Target, a lysozyme from Sphingobium (possibly just one domain): MTRITINGTPKTLEDWELGSGVAAQTIKDRYLLGYVGDILLISKREWRLMDELADAEPKDDYEKAIRKMIKAEIPQFRFDIIVELCRDIGLGVFKPSALRRNLSRGNQRSAVLMTTMNEPVEGGLLSFYGPKDKPRMSWMKDRADQWRRWRTPLDK

Starting binder, a 68-residue minibinder: SRKEFYDRLFKRFLRLYDRAMREAERRRRAAERSGDARAARAFDQIEKALDFLLVKVHYLYRQLRRRA

The site is mostly helical, with greasy target side chains (Leu126, Met137, Met140, Ala144, Trp147) lying among basic ones (Lys141, Arg143, Arg148, Arg151). Target loops add Leu113, Val121, Glu122, Tyr129, Asp133 and Pro135. The binder lays its second helix across this surface, and its first helix makes further contacts. All structures and binding effects here are computed, not measured, and may be mistaken.

Each mutant is compared with the parent sequence, meaning the best design up to that point.

## Mutant 1: Tyr59Lys

When Tyr59Lys is introduced into the parent sequence, predicted binding declines sharply. Tyr59, on the binder's second helix, rests against target Tyr129, Pro135 and Met140, while the mutant cannot be placed reliably. A thin, charged lysine is probably a poor substitute for a broad ring on that nonpolar patch.

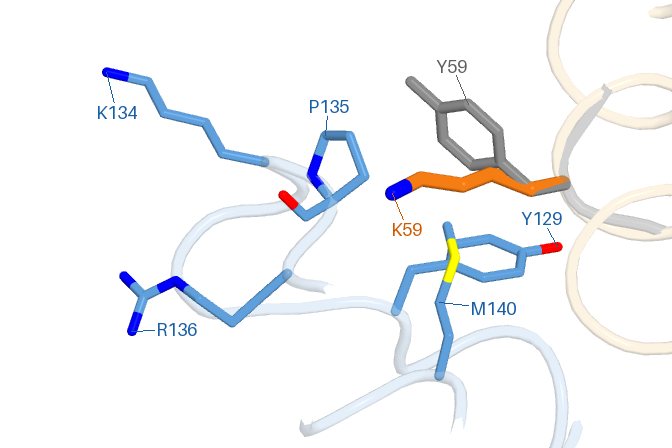
Tyr59Lys overlaid on the parent pose near target Tyr129, Pro135 and Met140, with the old side chain gray, the new one orange and target residues blue. Dashes in these pictures mark polar contacts in a single prediction; some don't hold up in repeat predictions, and the text doesn't count them.

## Mutant 2: Tyr59Arg

The predicted outcome for Tyr59Arg, with the parent as the point of comparison, is a large loss. Again no dependable pose emerges. Arginine has a flat end that can stack on rings, but it is also charged, and apparently cannot reproduce tyrosine's fit against target Tyr129, Pro135 and Met140.

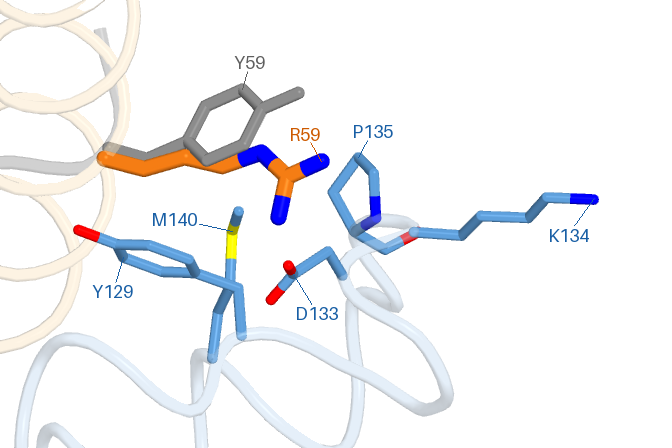
Tyr59Arg overlaid on the parent pose, with target Tyr129, Asp133, Pro135 and Met140.

## Mutant 3: Lys11Gln/Phe52Met/Leu54Phe

Computed affinity following Lys11Gln/Phe52Met/Leu54Phe turns out lower. Lys11, on the first helix, only grazes target Asn118. On the second, Phe52 covers target Met137, Met140 and Lys141, and Leu54 meets Leu126 and Trp147. Both of these replacements stay hydrophobic, so shape may be the trouble, but the mutant's pose is uncertain and no single change can be blamed.

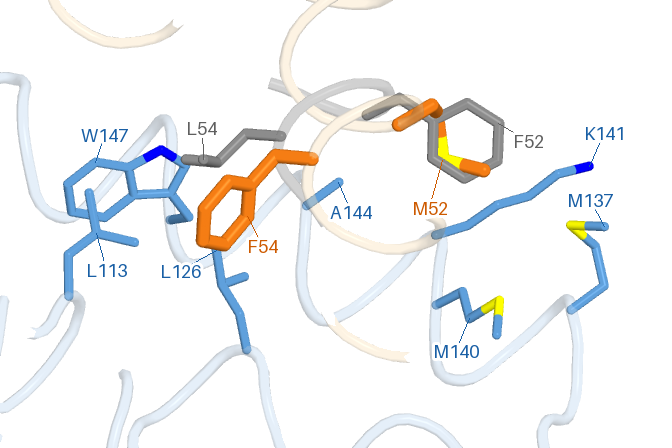
Phe52Met and Leu54Phe among target Leu126, Met137, Met140, Lys141 and Trp147.

## Mutant 4: Arg19Lys/Glu47Ala/Asp51Thr

Carrying Arg19Lys/Glu47Ala/Asp51Thr, the binder is predicted to be far weaker than its parent. Arg19 has no lasting target contact, but Glu47 forms a salt bridge with target Arg148, and Asp51 forms one with Arg151 while touching Ala144. The mutant has no trustworthy pose. Stripping both acids from opposite these arginines is the likely cause, though their shares cannot be separated.

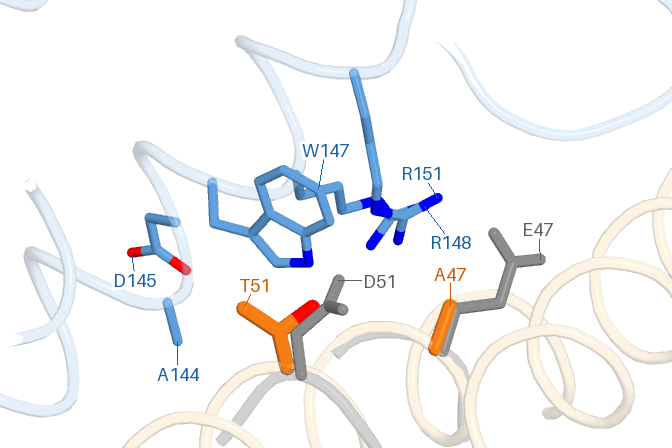
Glu47Ala and Asp51Thr overlaid on the parent pose, facing target Ala144, Arg148 and Arg151.

## Mutant 5: Met21Leu

With Met21Leu in the parent sequence, modelled binding improves. Both side chains reach from the first helix to lean on target Arg151, and binder His58 loses a contact with target Met114, so the contacts don't explain the gain. Leucine is less flexible than methionine and may be cheaper to hold in place. Leu21 is carried forward.

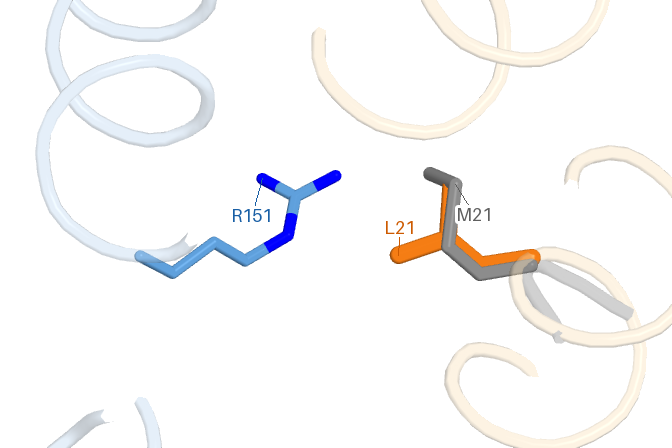
Met21Leu beside target Arg151, with the old binder overlaid on the new pose.

## Mutant 6: His58Tyr/Arg62Ile/Gln63Phe

Against the new parent, the computed result for His58Tyr/Arg62Ile/Gln63Phe is a heavy loss. All three sit late in the second helix. His58 lies against target Leu126 and Ser127, Arg62 skims the region around Glu122 and Tyr129, and Gln63 has no regular partner. The added bulk of tyrosine or phenylalanine may crowd the interface, but without a reliable pose that remains a guess.

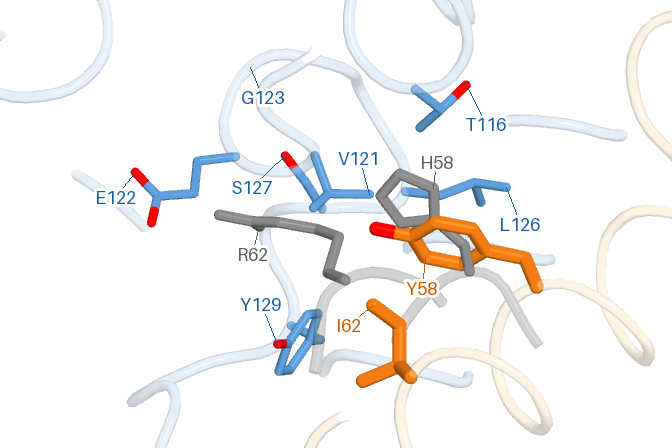
His58Tyr and Arg62Ile near target Glu122, Leu126, Ser127 and Tyr129.

## Mutant 7: Phe52Lys

Predicted affinity after Phe52Lys comes out much lower. Phenylalanine covers target Met137, Met140 and Lys141, whereas lysine keeps no consistent contact and the binder shifts position. This probably reflects both lost hydrophobic cover and a positive charge brought close to target Lys141. Binder Leu54 picks up contact with Trp147 in the shifted pose, evidently too little to compensate.

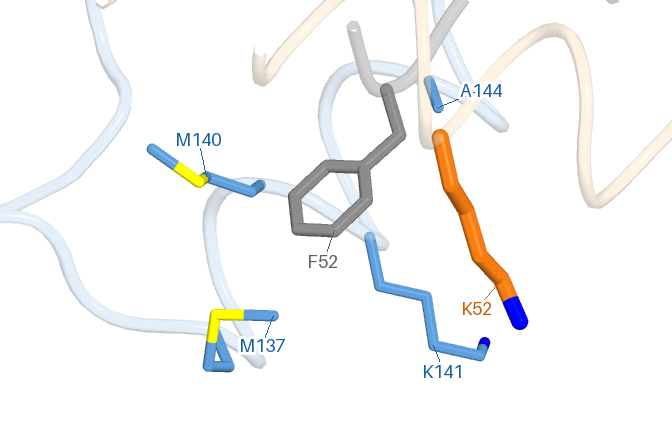
Phe52Lys with target Met137, Met140, Lys141 and Ala144.

## Mutant 8: His58Thr

With His58Thr, the binder is expected to bind about as well as its parent. The smaller threonine keeps target Leu126 but lets go of Ser127. Meanwhile, binder Gln63 gains a hydrogen bond and Arg66 a salt bridge, both to target Asp133. These changes may cancel, and the histidine ring seems dispensable. The parent stays as it is.

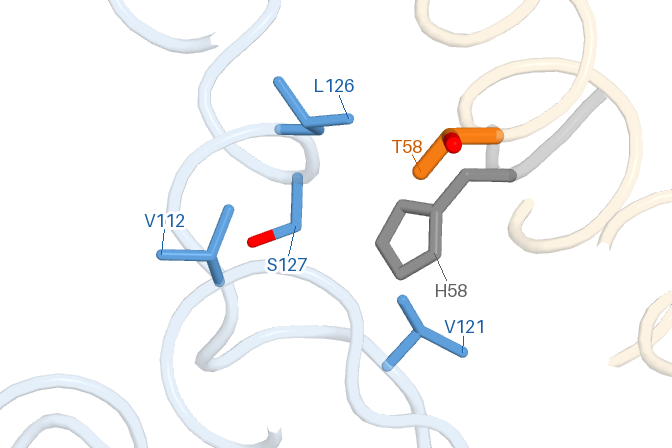
His58Thr near target Val121, Leu126 and Ser127.

## Mutant 9: Tyr59Leu

When Tyr59Leu goes into the parent, computed binding falls steeply. The tyrosine's packing against target Tyr129, Pro135 and Met140 gives way to an unresolved pose. Leucine is uncharged and greasy, so charge alone cannot account for the losses at this position. Taken with lysine and arginine, it suggests a need for tyrosine's broad aromatic shape.

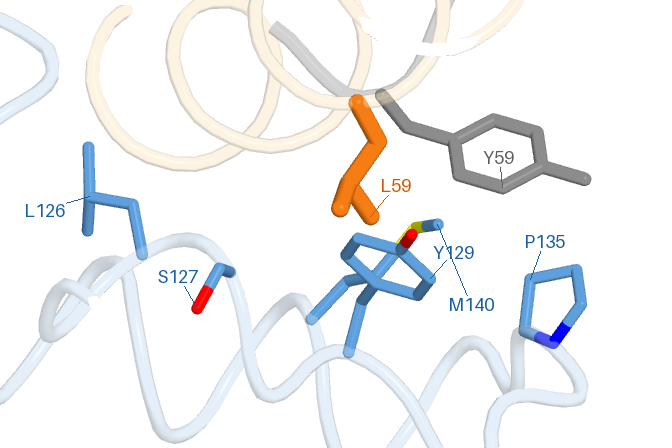
Tyr59Leu overlaid on the parent pose, with target Tyr129, Pro135 and Met140.

## Mutant 10: Asp51His

Relative to the parent, the modelled outcome for Asp51His is a major loss. Aspartate fits against target Ala144 and pairs with Arg151, while the histidine mutant finds no convincing placement. Histidine is larger and lacks the negative charge. Since Mutant 4 also gives up this aspartate, a compact acid looks important here.

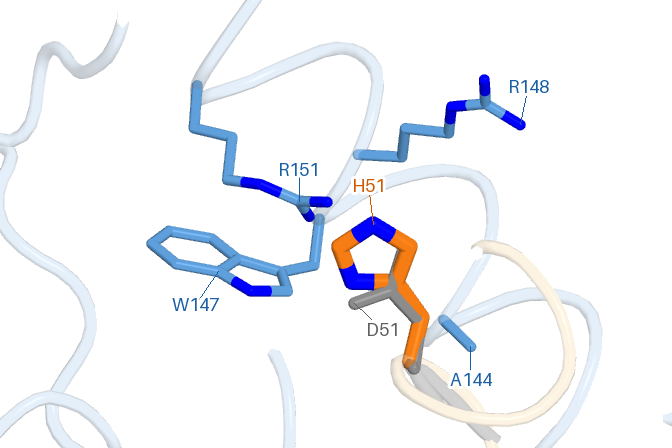
Asp51His overlaid on the parent pose, among target Ala144, Trp147, Arg148 and Arg151.

## Mutant 11: Val55Ser

Following Val55Ser, expected affinity is far lower. Val55 sits in the middle of the interface, against target Met140, Arg143 and Ala144, and the mutant's docking is unreliable. Serine probably leaves a gap and puts a hydroxyl where valine's methyl groups provide close nonpolar packing.

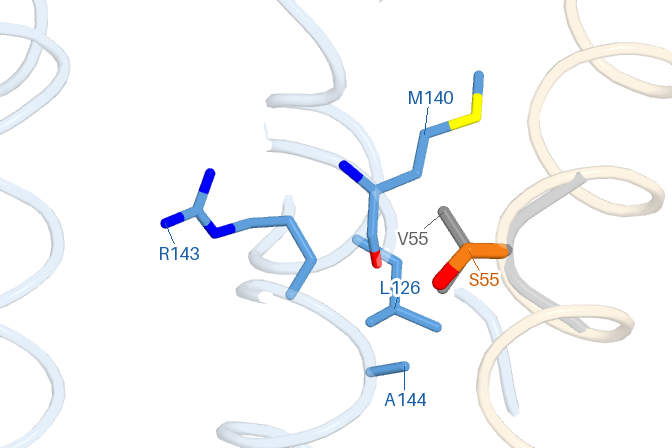
Val55Ser overlaid on the parent pose, with target Met140, Arg143 and Ala144.

## Mutant 12: Lys56Gln

Carrying Lys56Gln, the binder is predicted to be stronger than its parent. On the second helix, lysine just brushes target Met140, and glutamine only lightly meets Met137 and Met140. Farther along, binder Arg62 gains a salt bridge with target Glu122. Removing a positive charge near a basic surface may help, since direct packing changes so little. Gln56 joins Leu21 in the parent sequence.

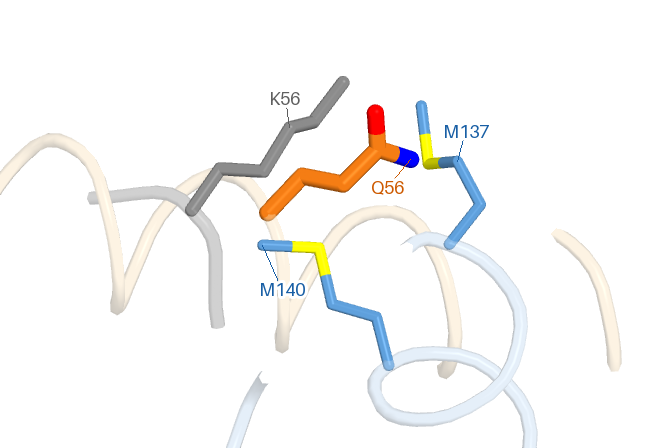
Lys56Gln beside target Met137 and Met140.

## Mutant 13: Arg62Ile

When Arg62Ile is introduced into this parent, predicted binding holds steady. Arginine forms the salt bridge with target Glu122, and both hydrogen-bonds to and leans on Tyr129. Isoleucine instead packs against Glu122 and Ser127, while binder Asp51 loses touch with Ala144. Packing seems able to stand in for the polar contacts, which points to Tyr58 or Phe63 as the likelier problem in Mutant 6. The parent keeps Arg62.

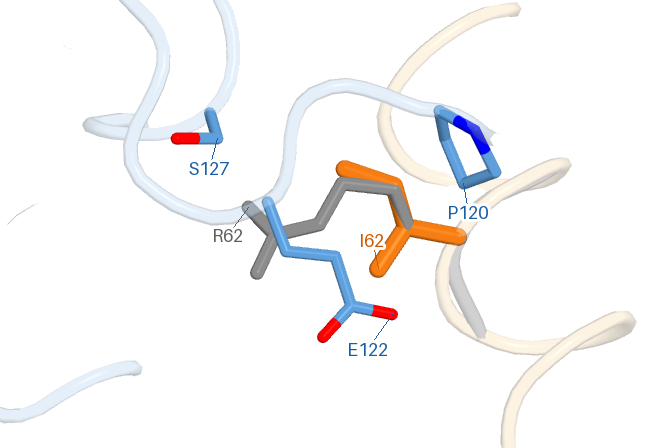
Arg62Ile near target Pro120, Glu122 and Ser127, with the old binder overlaid on the new pose.

## Mutant 14: Phe52Val/Val55Asn/Arg66Leu

The computed outcome for Phe52Val/Val55Asn/Arg66Leu, set against the parent, is a severe loss. Phe52 and Val55 both press on the target helix around Met140, whereas Arg66 only skirts Glu122 and Tyr129. No credible pose is found. Shrinking position 52 and making 55 polar could each spoil the packing, the latter echoing Val55Ser, but neither is isolated here.

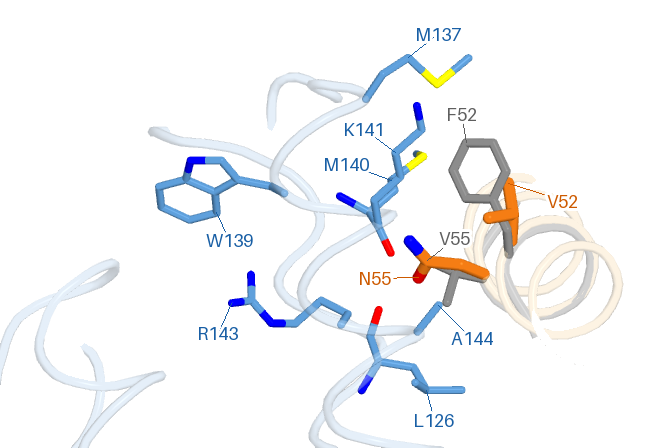
Phe52Val and Val55Asn overlaid on the parent pose, with target Met137, Met140, Lys141, Arg143 and Ala144.

## Mutant 15: Phe10Met/Lys11Asn/Leu54Arg

Modelled affinity following Phe10Met/Lys11Asn/Leu54Arg turns out much lower. On the first helix, position 10 has no stable target contact before or after, and 11 stays marginal. Leu54 touches target Leu126 and Trp147, but arginine retains only Leu126, although binder His58 gains contact with Tyr129. A charge in this greasy spot is the main suspect, though the other replacements may contribute.

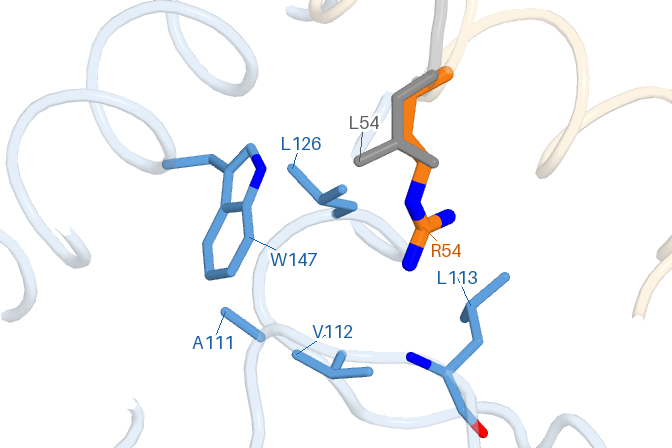
Leu54Arg among target Leu113, Leu126 and Trp147.

## Mutant 16: Phe52Leu/His58Val/Arg62Ile

With Phe52Leu/His58Val/Arg62Ile, the binder is expected to be stronger than its parent. Leu52 preserves phenylalanine's contacts with target Met137, Met140 and Lys141. Val58 keeps Leu126 and exchanges Ser127 for Leu113, a more hydrophobic neighbor. Ile62 trades arginine's links to Glu122 and Tyr129 for packing on Val121, Glu122 and Ser127.

Branched nonpolar side chains plausibly suit these surfaces. Arg62Ile alone is neutral, so the gain presumably involves one of the other replacements or the combination. All three are kept.

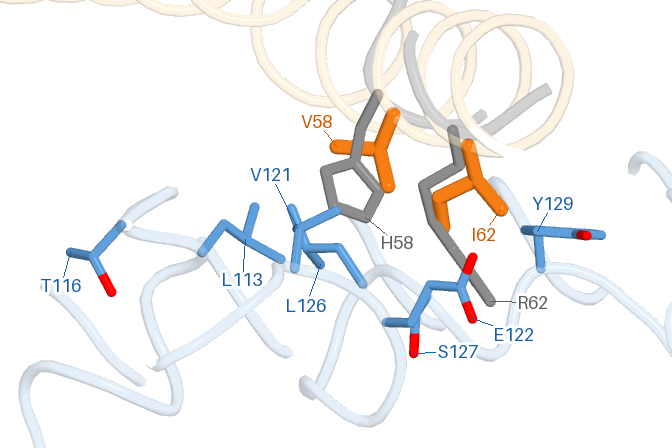
His58Val and Arg62Ile with target Leu113, Val121, Glu122, Leu126 and Ser127.

## What this target wants

The best design overall carries Met21Leu/Phe52Leu/Lys56Gln/His58Val/Arg62Ile. It has a confidently modelled interface and is predicted to bind far better than the starting binder.

Its sequence: SRKEFYDRLFKRFLRLYDRALREAERRRRAAERSGDARAARAFDQIEKALDLLLVQVVYLYIQLRRRA

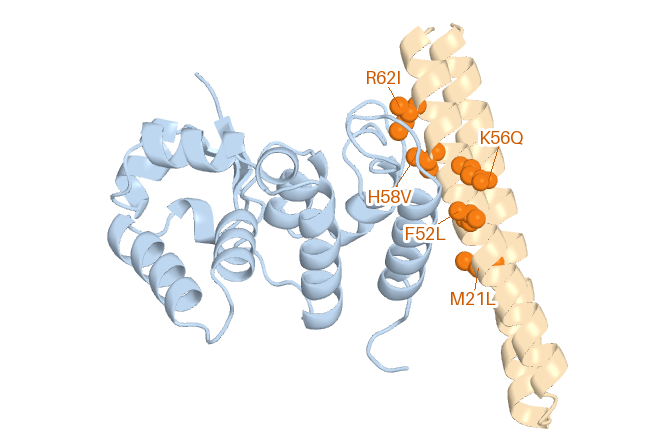
The whole final complex, with the target pale blue, the binder pale orange and side chains that differ from the start as orange spheres.

The predictions favor a hydrophobic stripe along the binder's second helix. That means leucine or phenylalanine at 52 over the target methionines, leucine at 54 against target Leu126 and Trp147, valine at 55 beside Ala144, and tyrosine at 59 against Tyr129 and Pro135. Positions 58 and 62 are more forgiving, with valine and isoleucine there in the best combination.

They also favor acids opposite the target's arginines. Binder Asp51, paired with Arg151, has the clearest support. Glu25 also pairs with Arg151, and Asp44 and Glu47 with Arg148, though none of those three is tested alone. At the edges, leucine is preferred to methionine at 21, and neutral glutamine to lysine at 56.

The changes to avoid, on these predictions, are positive charge at 52, 59 and probably 54, polar side chains at 55, loss of the acid at 51, and loss of the ring at 59, even to a hydrophobic leucine.